# Design review: a nanobody against a Prevotellaceae SprT-like protein

The target is an SprT-like domain-containing protein from Prevotellaceae.

Target sequence: MKVTLEYVERKFAEFNDLMFEGKLKPLPFRLSRARTFLGMVRYKRKRKLFGGWHYSDFQFVISCLYDMPENEVEDTIIHEMIHYWIFSNQMQDNKPHGNLFCGKMEEINRRFGRHLTVTHTKTEADLSNDREIRRHLICISKIKDSDVLGITIASKTKLFMLWDELPKVRQVAECAWYVSTDPFFNRFPRASSLKIYRISKEDLDAHRHDFKPLVRMGDTIMVGRQ

Starting nanobody, numbered sequentially along the chain: EVQLVESGGGLVQPGGSLRLSCAASGFTVSSYGMSWVRQAPGKGLEWIGTIYTSGNIKYNPSLKSLVTISRDNSKNTLYLQMNSLRAEDTATYYCAAAEGPDDSDGIVIFYYWGQGTTVTVSS

Structure prediction before any mutation:
């Protein structure tokens, strides 16, 4: 189906009344053409003085890129409404799809005959409010004698140092350099030093579709064509 | 949308000269760092030179006596003049463009490049 802002707003109101006692507050709705998620709730968070997080500045974002059956669009909307319910009520779950999320999801499935799953929205980023489109200079490292993958996001000024030094790290079998604008990679700090962060194969495969290789020629770099 | 189209390649005898052109569309050549690179058959990419938004030009030291880079802003075109050509200059020649006008420090990443034009130096 074609997803419109009017459709999302109407379904949010309908499901709010049915499943959340009408108590979820209105918020800005957005459509997205990003490939990395079906839906998400964007927010800002700040550490509270006595532990935990305070969540604010919510946005409700649904993908309009995919042609999905209406029931799958509905389930995506409901899935993100469960996240919004947790964050807007300042609740603290033990993980993004933790005990609070799964409890509400199971209640909704039971009461309304739905088949919500956590896997339907796996492309949702559960990081801070940083969804900005940036260019990332990415090194993917393969770790010796394992299936472990590493990622380093280089600042422009540190790119050549990291290019030269990452292959020398004892545990690194291979390195490859890429550029990407996928907001998923906003979660990694830009390295000022020789650091490698872990990335799962599943996360990498879900977010590498726009990778373009970097080709180095001395102090010049070109972006290759796939 | 940025596009770069190289032209002017062909067969030339040793000692000859050739001028390559790179027609740009979707951006103004004076607003981007622009570069020439080449790839000989079976070899990696070799940098030839870069003209920065400031108008400053840097050349590969091994090639600087043989090449001249220029641009014509009225035609939105980058040029590479090559002189005293030798068989080892046989390659596909590409022009490339950086995104944005950041030419203050010398680290420039070239996000766009064309299909190339082939130069064969042979008797």
């Amino acid at each position: 189906m074609k997803v419109t802002l009017e459709y999302v707003e109407r379904k949010f109101a309908e499901f709010n009344d049915l499943m959340f006692e009408g108590k979820l507050k209105p918020l800005p709705f957005r459509l997205s053409r990003a490939r990395t998620f079906l839906g998400m709730v964007r927010y800002k968070r700040k550490r509270k003085l006595f532990g935990g997080w305070h969540y604010s500045d919510f946005q409700f974002v649904i993908s309009c890129l995919y042609d999905m059956p209406e029931n799958e669009v509905e389930d995506t909307i409901i899935h993100e409404m469960i996240h919004y319910w947790i964050f807007s009520n300042q609740m603290q779950d033990n993980k993004p799809h933790g005990n609070l999320f799964c409890g509400k999801m199971e209640e909704i499935n039971r009461r309304f005959g739905r088949h919500l799953t956590v896997t339907h929205t796996k492309t949702e980023a559960d990081l801070s409010n940083d969804r900005e489109i940036r260019r990332h200079l990415i090194c993917i490292s393969k770790i010796k004698d394992s299936d472990v993958l590493g990622i380093t996001i280089a600042s422009k000024t540190k790119l050549f140092m990291l290019w030269d030094e990452l292959p020398k790290v004892r545990q690194v079998a291979e390195c490859a350099w890429y550029v990407s604008t996928d907001p998923f990679f906003n979660r990694f700090p830009r390295a000022s030093s020789l650091k490698i962060y872990r990335i799962s194969k599943e996360d990498l495969d879900a977010h590498r579709h726009d990778f373009k290789p970097l080709v180095r020629m001395g102090d010049t770099i070109m972006v290759g064509r796939q | 949308e940025v596009q770069l189209v190289e032209s002017g390649g062909g067969l030339v005898q040793p000692g000859g000269s050739l001028r390559l052109s790179c027609a740009a569309s979707g951006f103004t050549v004076s607003s981007y760092g622009m570069s020439w690179v080449r790839q000989a058959p079976g070899k990696g990419l070799e940098w030839i030179g870069t003209i920065y938004t400031s108008g400053n030009i840097k050349y590969n030291p091994s090639l600087k006596s043989l090449v001249t880079i220029s641009r014509d802003n009225s035609k939105n075109t980058l040029y590479l003049q090559m002189n005293s050509l030798r068989a080892e200059d046989t390659a596909t020649y590409y022009c490339a463009a950086a995104e944005g006008p950041d030419d203050s420090d010398g680290i420039v990443i070239f996000y766009y490049w064309g299909q190339g034009t082939t130069v064969t130096v042979s008797s």

All structures and binding outcomes here are computational predictions, and none has been measured.

## The base of CDR3

The first mutant, A96V, is predicted to impair binding. Binder Ala96, at the start of CDR3, only grazes target Met222. A branched valine may crowd this spot, but the mutant has no reliably modelled complex in which to check that.

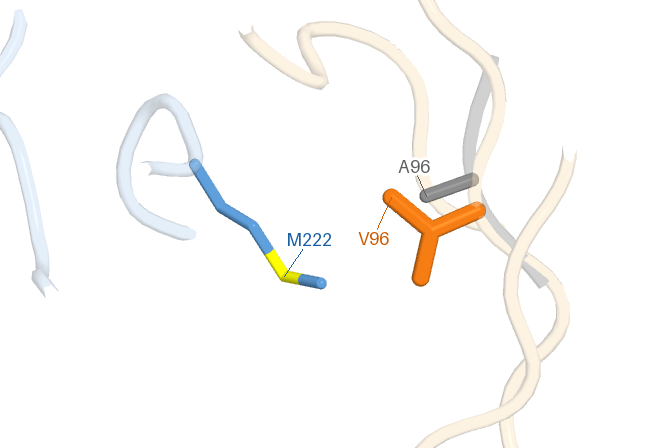
A96V beside target Met222, with the old side chain in gray, the new one in orange and target residues in blue. Here and below, any dashes link polar atoms that lie close in one sampled model; the text goes by what most predictions agree on, which may be fewer bonds.

With Y111L, the modelled interaction gets much weaker. Binder Tyr111 lies against target Arg135 and Val223, and its broad ring may cover them in a way leucine cannot. The mutant's placement is uncertain, and the starting nanobody remains the parent sequence.

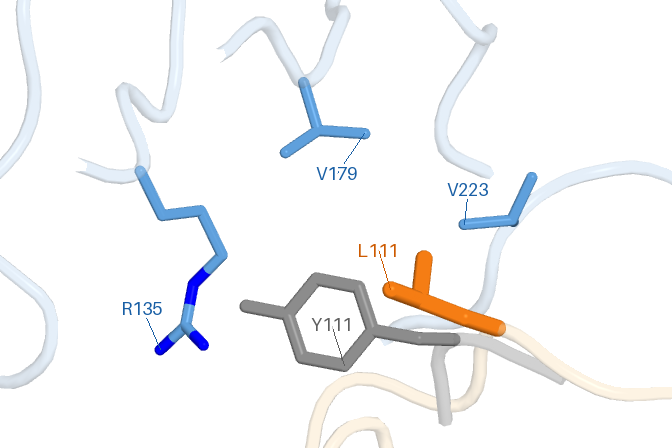
Y111L with target Arg135, Val179 and Val223.

## CDR3 between the target's helix and strands

I107P is predicted to stabilize the complex greatly. Binder Ile107 touches Lys156 and Phe160 on a target helix and makes a backbone hydrogen bond to the lysine. Proline keeps both neighbors and adds target Leu159 and Ile221, although this model lacks the hydrogen bond and the contact between binder Leu45 and target Val215. The compact ring probably nests between helix and strand while stiffening the loop. This mutant becomes the parent sequence.

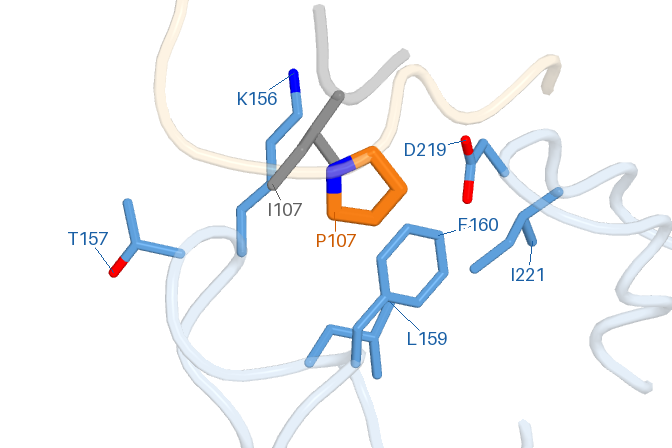
I107P among target Lys156, Leu159, Phe160 and Ile221.

Combining I109L with Y112F has a strongly negative predicted effect. Binder residue 109 keeps target Ile221 but trades Leu137 for Val223, and residue 112 loses a faint contact with target Arg135. Binder Ser104 and Val108 gain hydrogen bonds, while in the framework Trp47 leaves target Thr220 and Trp113 loses its bond to target Arg225. These conservative mutations seem to shift how the nanobody sits, though their effects cannot be separated.

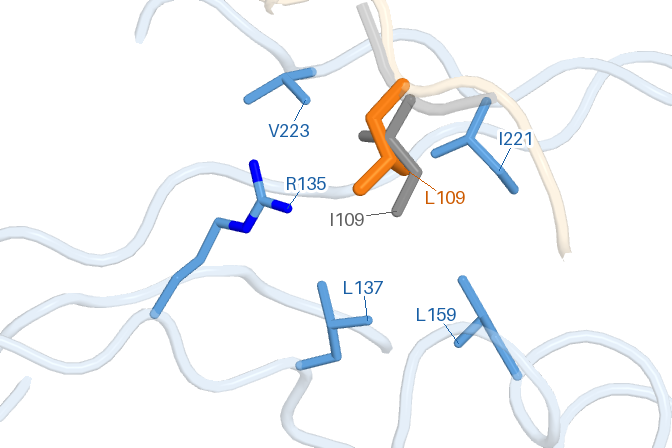
I109L with target Leu137, Ile221 and Val223.

The pair I109T and Y111R is expected to hurt badly, and no dependable arrangement emerges for it. Threonine offers less nonpolar surface to target Leu137 and Ile221, while arginine would bring a positive charge near target Arg135. Either could account for the loss.

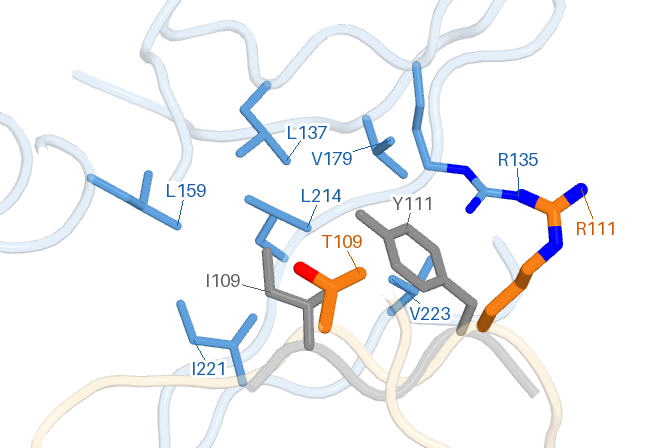
I109T and Y111R laid onto the parent's pose, near target Arg135, Leu137, Ile221 and Val223.

D102Y with I109K is predicted to destabilize the complex severely. Binder Asp102 has no consistent target partner, whereas Ile109 rests on target Leu137 and Ile221. Burying a charged lysine there is a plausible cost, but the mutant cannot be placed reliably and the tyrosine may contribute.

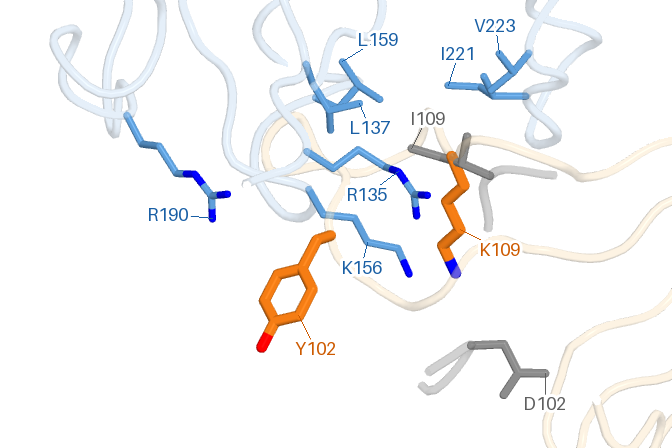
I109K and D102Y laid onto the parent's pose, with target Leu137, Lys156, Arg190 and Ile221.

D105N plus P107V makes the modelled interaction far weaker. Binder residue 105 loses contact with target Thr157. Valine reaches target Lys156 and Phe160 but misses Leu159 and Ile221, much as the original isoleucine does. This suggests that being small and nonpolar is not enough at 107, although D105N is not tested alone.

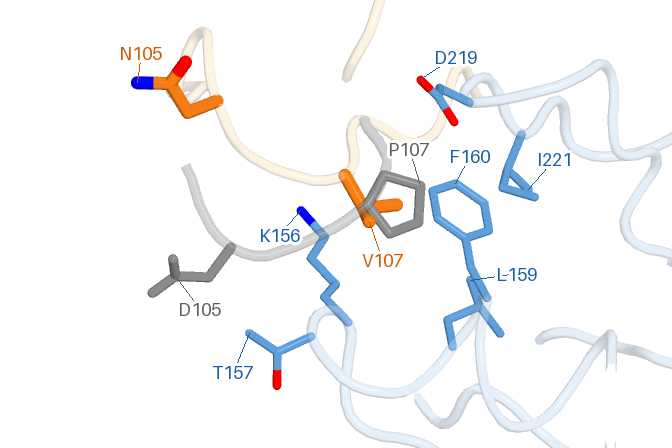
P107V and D105N with target Lys156, Thr157, Leu159, Phe160 and Ile221.

P107E is predicted to impair binding sharply. Of proline's target partners, glutamate retains only Phe160, and it lands against target Asp219, where the negative charges probably repel. A new backbone hydrogen bond between binder Val108 and target Ile221 does not make up the difference.

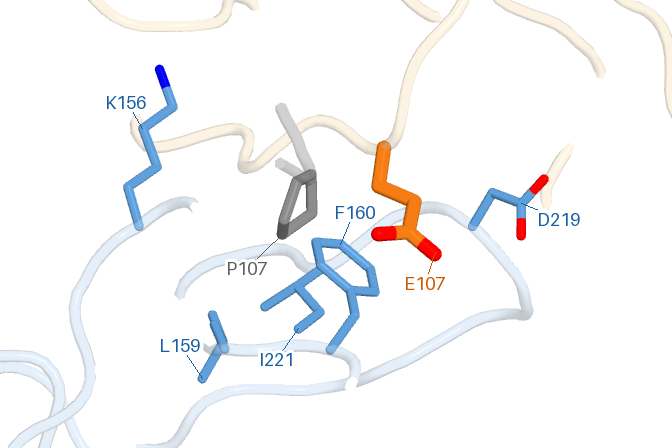
P107E near target Phe160, Asp219 and Ile221.

For I109E, the predicted effect is strongly negative. No trustworthy complex is available, but a carboxylate would be poorly solvated against target Leu137 and Ile221. As a lone mutation, it gives the clearest evidence that this site suits a hydrophobic residue.

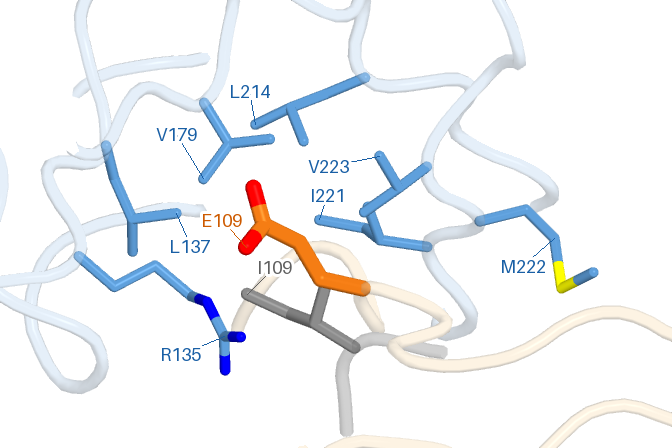
I109E laid onto the parent's pose, among target Arg135, Leu137, Ile221 and Val223.

## Around target Arg135

Y111Q weakens the modelled interaction. Glutamine still meets target Val223 but gives up Arg135, consistent with the arginine favoring a flat ring to lie against. Binder Ser104 and Val108 gain hydrogen bonds to target Lys156 and Ile221, respectively. Meanwhile, binder Ala96 leaves target Met222, and binder Trp113 loses its bond to target Arg225.

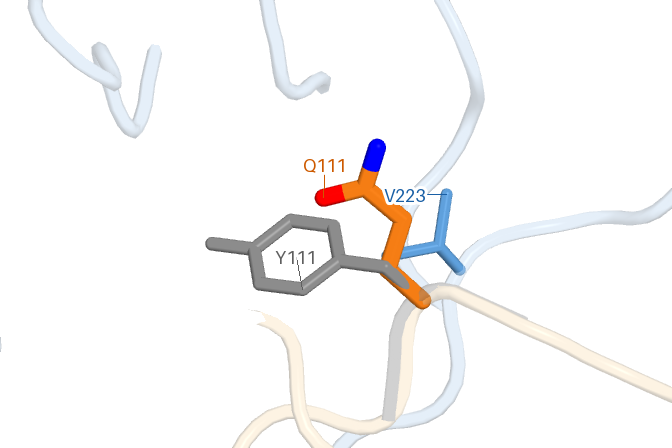
Y111Q beside target Val223, with the parent laid onto the mutant's pose.

Together, G33A and E99D are predicted to improve binding. Binder Asp99 preserves glutamate's salt bridge to target Arg135 and also presses against that residue, so the shorter acid may give a snugger pairing. Binder residue 33, in CDR1, has no lasting target contact in either form, although alanine could help indirectly by restricting the backbone. Neither mutation can take sole credit, and both enter the parent sequence alongside Pro107.

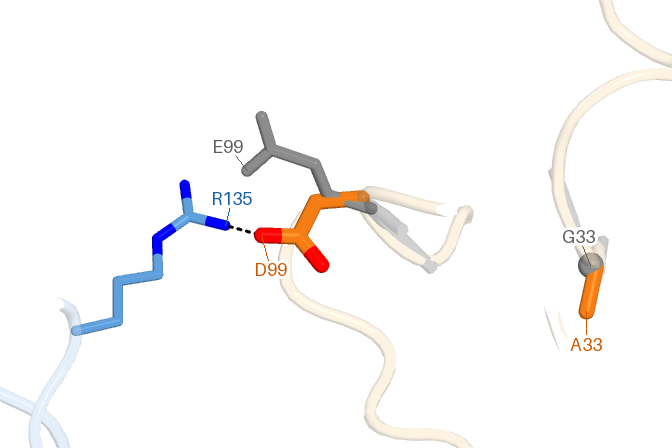
E99D and G33A with target Arg135, the parent laid onto the mutant's pose.

On this new parent sequence, Y111I is expected to hurt. Isoleucine touches target Arg135 and Val223 just as tyrosine does, and binder Val37 even gains target Met217, so the contacts do not explain the loss. Like the other replacements at 111, it lacks tyrosine's aromatic ring and hydroxyl.

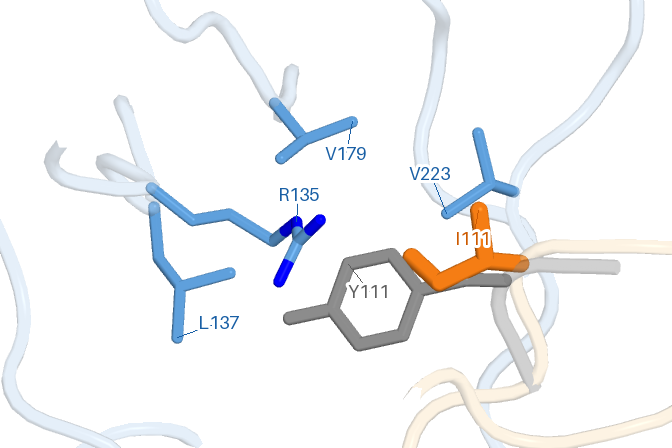
Y111I with target Arg135, Leu137, Val179 and Val223.

## Along the target helix

P107W is predicted to destabilize the complex substantially. In the current parent sequence, Pro107 contacts target Lys156, Leu159, Phe160 and Ile221, and its backbone also hydrogen-bonds to the lysine. Tryptophan retains only Phe160, probably because it is too bulky to settle where proline does.

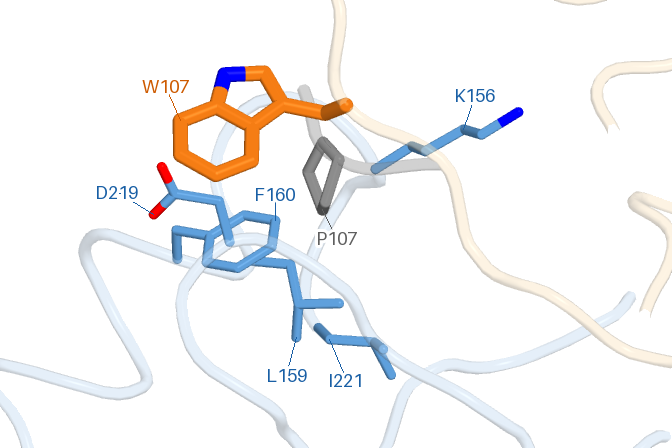
P107W among target Lys156, Leu159, Phe160 and Ile221.

The modelled interaction gets much weaker with D99S and P107E. Serine reduces the salt bridge with target Arg135 to a hydrogen bond, while glutamate again keeps only target Phe160 and approaches the like-charged Asp219. Because P107E alone is very damaging in the earlier parent sequence, the cost of D99S remains unclear.

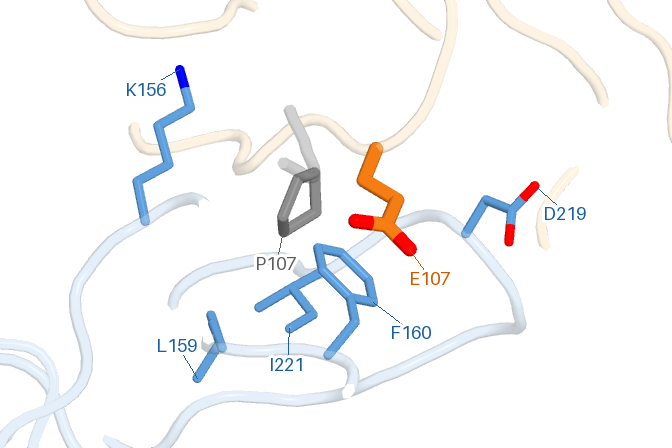
P107E with target Lys156, Phe160 and Asp219.

G106E has an essentially neutral predicted effect. Binder Gly106 only brushes target Lys156 and Thr157, whereas glutamate rests against both and hydrogen-bonds to the threonine. Binder Trp113 also picks up target Gly224. The cost of desolvating a charge or losing glycine's backbone freedom may cancel these gains, and the mutation is not kept.

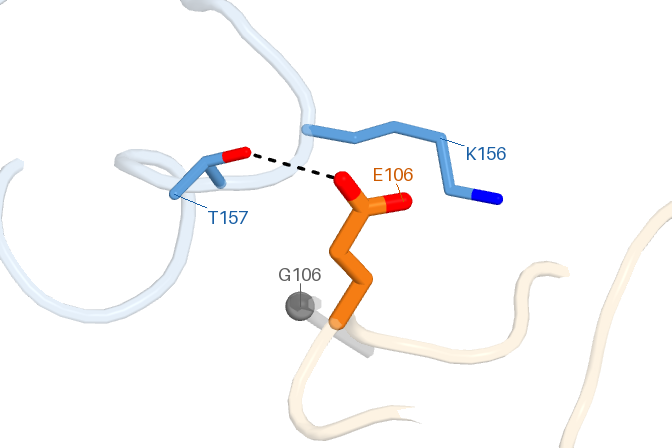
G106E beside target Lys156 and Thr157.

G106P with P107I, which moves the proline one position earlier, is predicted to impair binding severely. Binder Pro106 makes no persistent target contact, and Ile107 holds only target Phe160. Added framework contacts with target Val215 and Met217 do not compensate. Proline's benefit therefore seems tied to position 107.

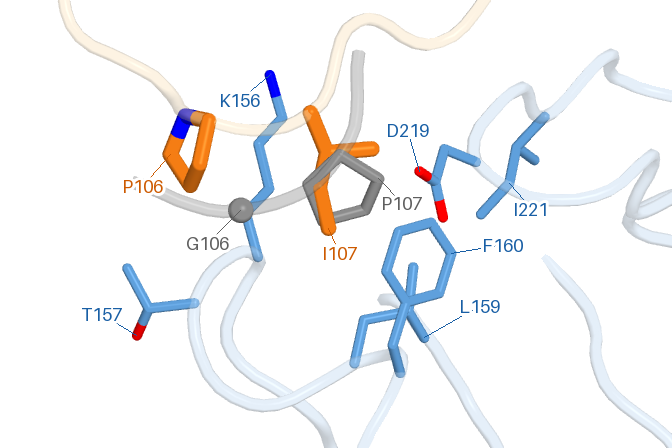
G106P and P107I with target Lys156, Thr157, Leu159, Phe160 and Ile221.

D105Q leaves predicted binding about unchanged and is not carried forward. Both side chains merely skim target Lys156 and Thr157, suggesting that the charge at 105 matters little. Binder Leu45 and Trp113 gain contacts with target Val215 and Gly224, respectively, without evident benefit.

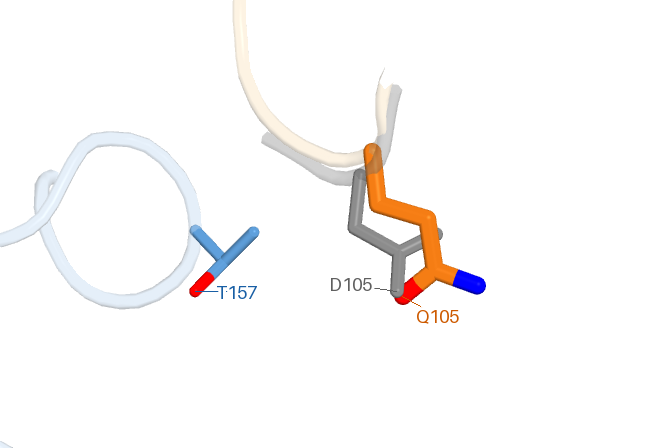
D105Q beside target Thr157.

## The interface as a whole

The best design carries G33A, E99D and I107P. It is predicted to bind far better than the starting nanobody, with moderate confidence in the modelled interface.

Final sequence: EVQLVESGGGLVQPGGSLRLSCAASGFTVSSYAMSWVRQAPGKGLEWIGTIYTSGNIKYNPSLKSLVTISRDNSKNTLYLQMNSLRAEDTATYYCAAADGPDDSDGPVIFYYWGQGTTVTVSS

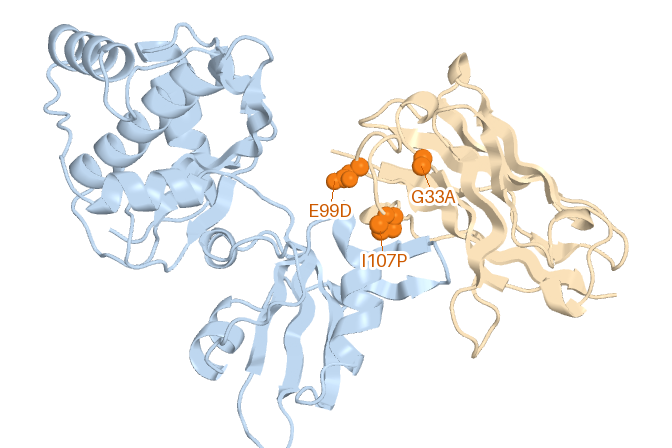
The whole final complex, with the target in pale blue, the binder in pale orange and the side chains changed by G33A, E99D and I107P as orange spheres.

The predictions favor a binder whose CDR3 pairs with the target strand from Thr220 to Val223. Binder Phe110 makes backbone hydrogen bonds with target Ile221 and Val223 while covering Thr220 and Met222. The framework's Val37, Trp47 and Trp113 add nonpolar contacts along that strand, and the backbones of binder Trp113 and Gly114 bond to target Arg225. None of these binder positions is mutated here, so their importance is inferred from the structure alone.

Among the tested positions, the models prefer proline at 107, fitted between the target's helix and Ile221, and isoleucine at 109, against target Leu137 and Ile221. Around target Arg135 they favor tyrosine at 111 and, less certainly, aspartate at 99, with binder Tyr112 adding a hydrogen bond. Binder positions 105 and 106 tolerate glutamine and glutamate, respectively, without gain.

The predictions argue against bulky, branched or acidic residues at 107, charged or polar ones at 109, removing the ring at 111, and valine at 96. Extra hydrogen bonds elsewhere in the loop are not expected to repay lost packing at 107, 109 or 111.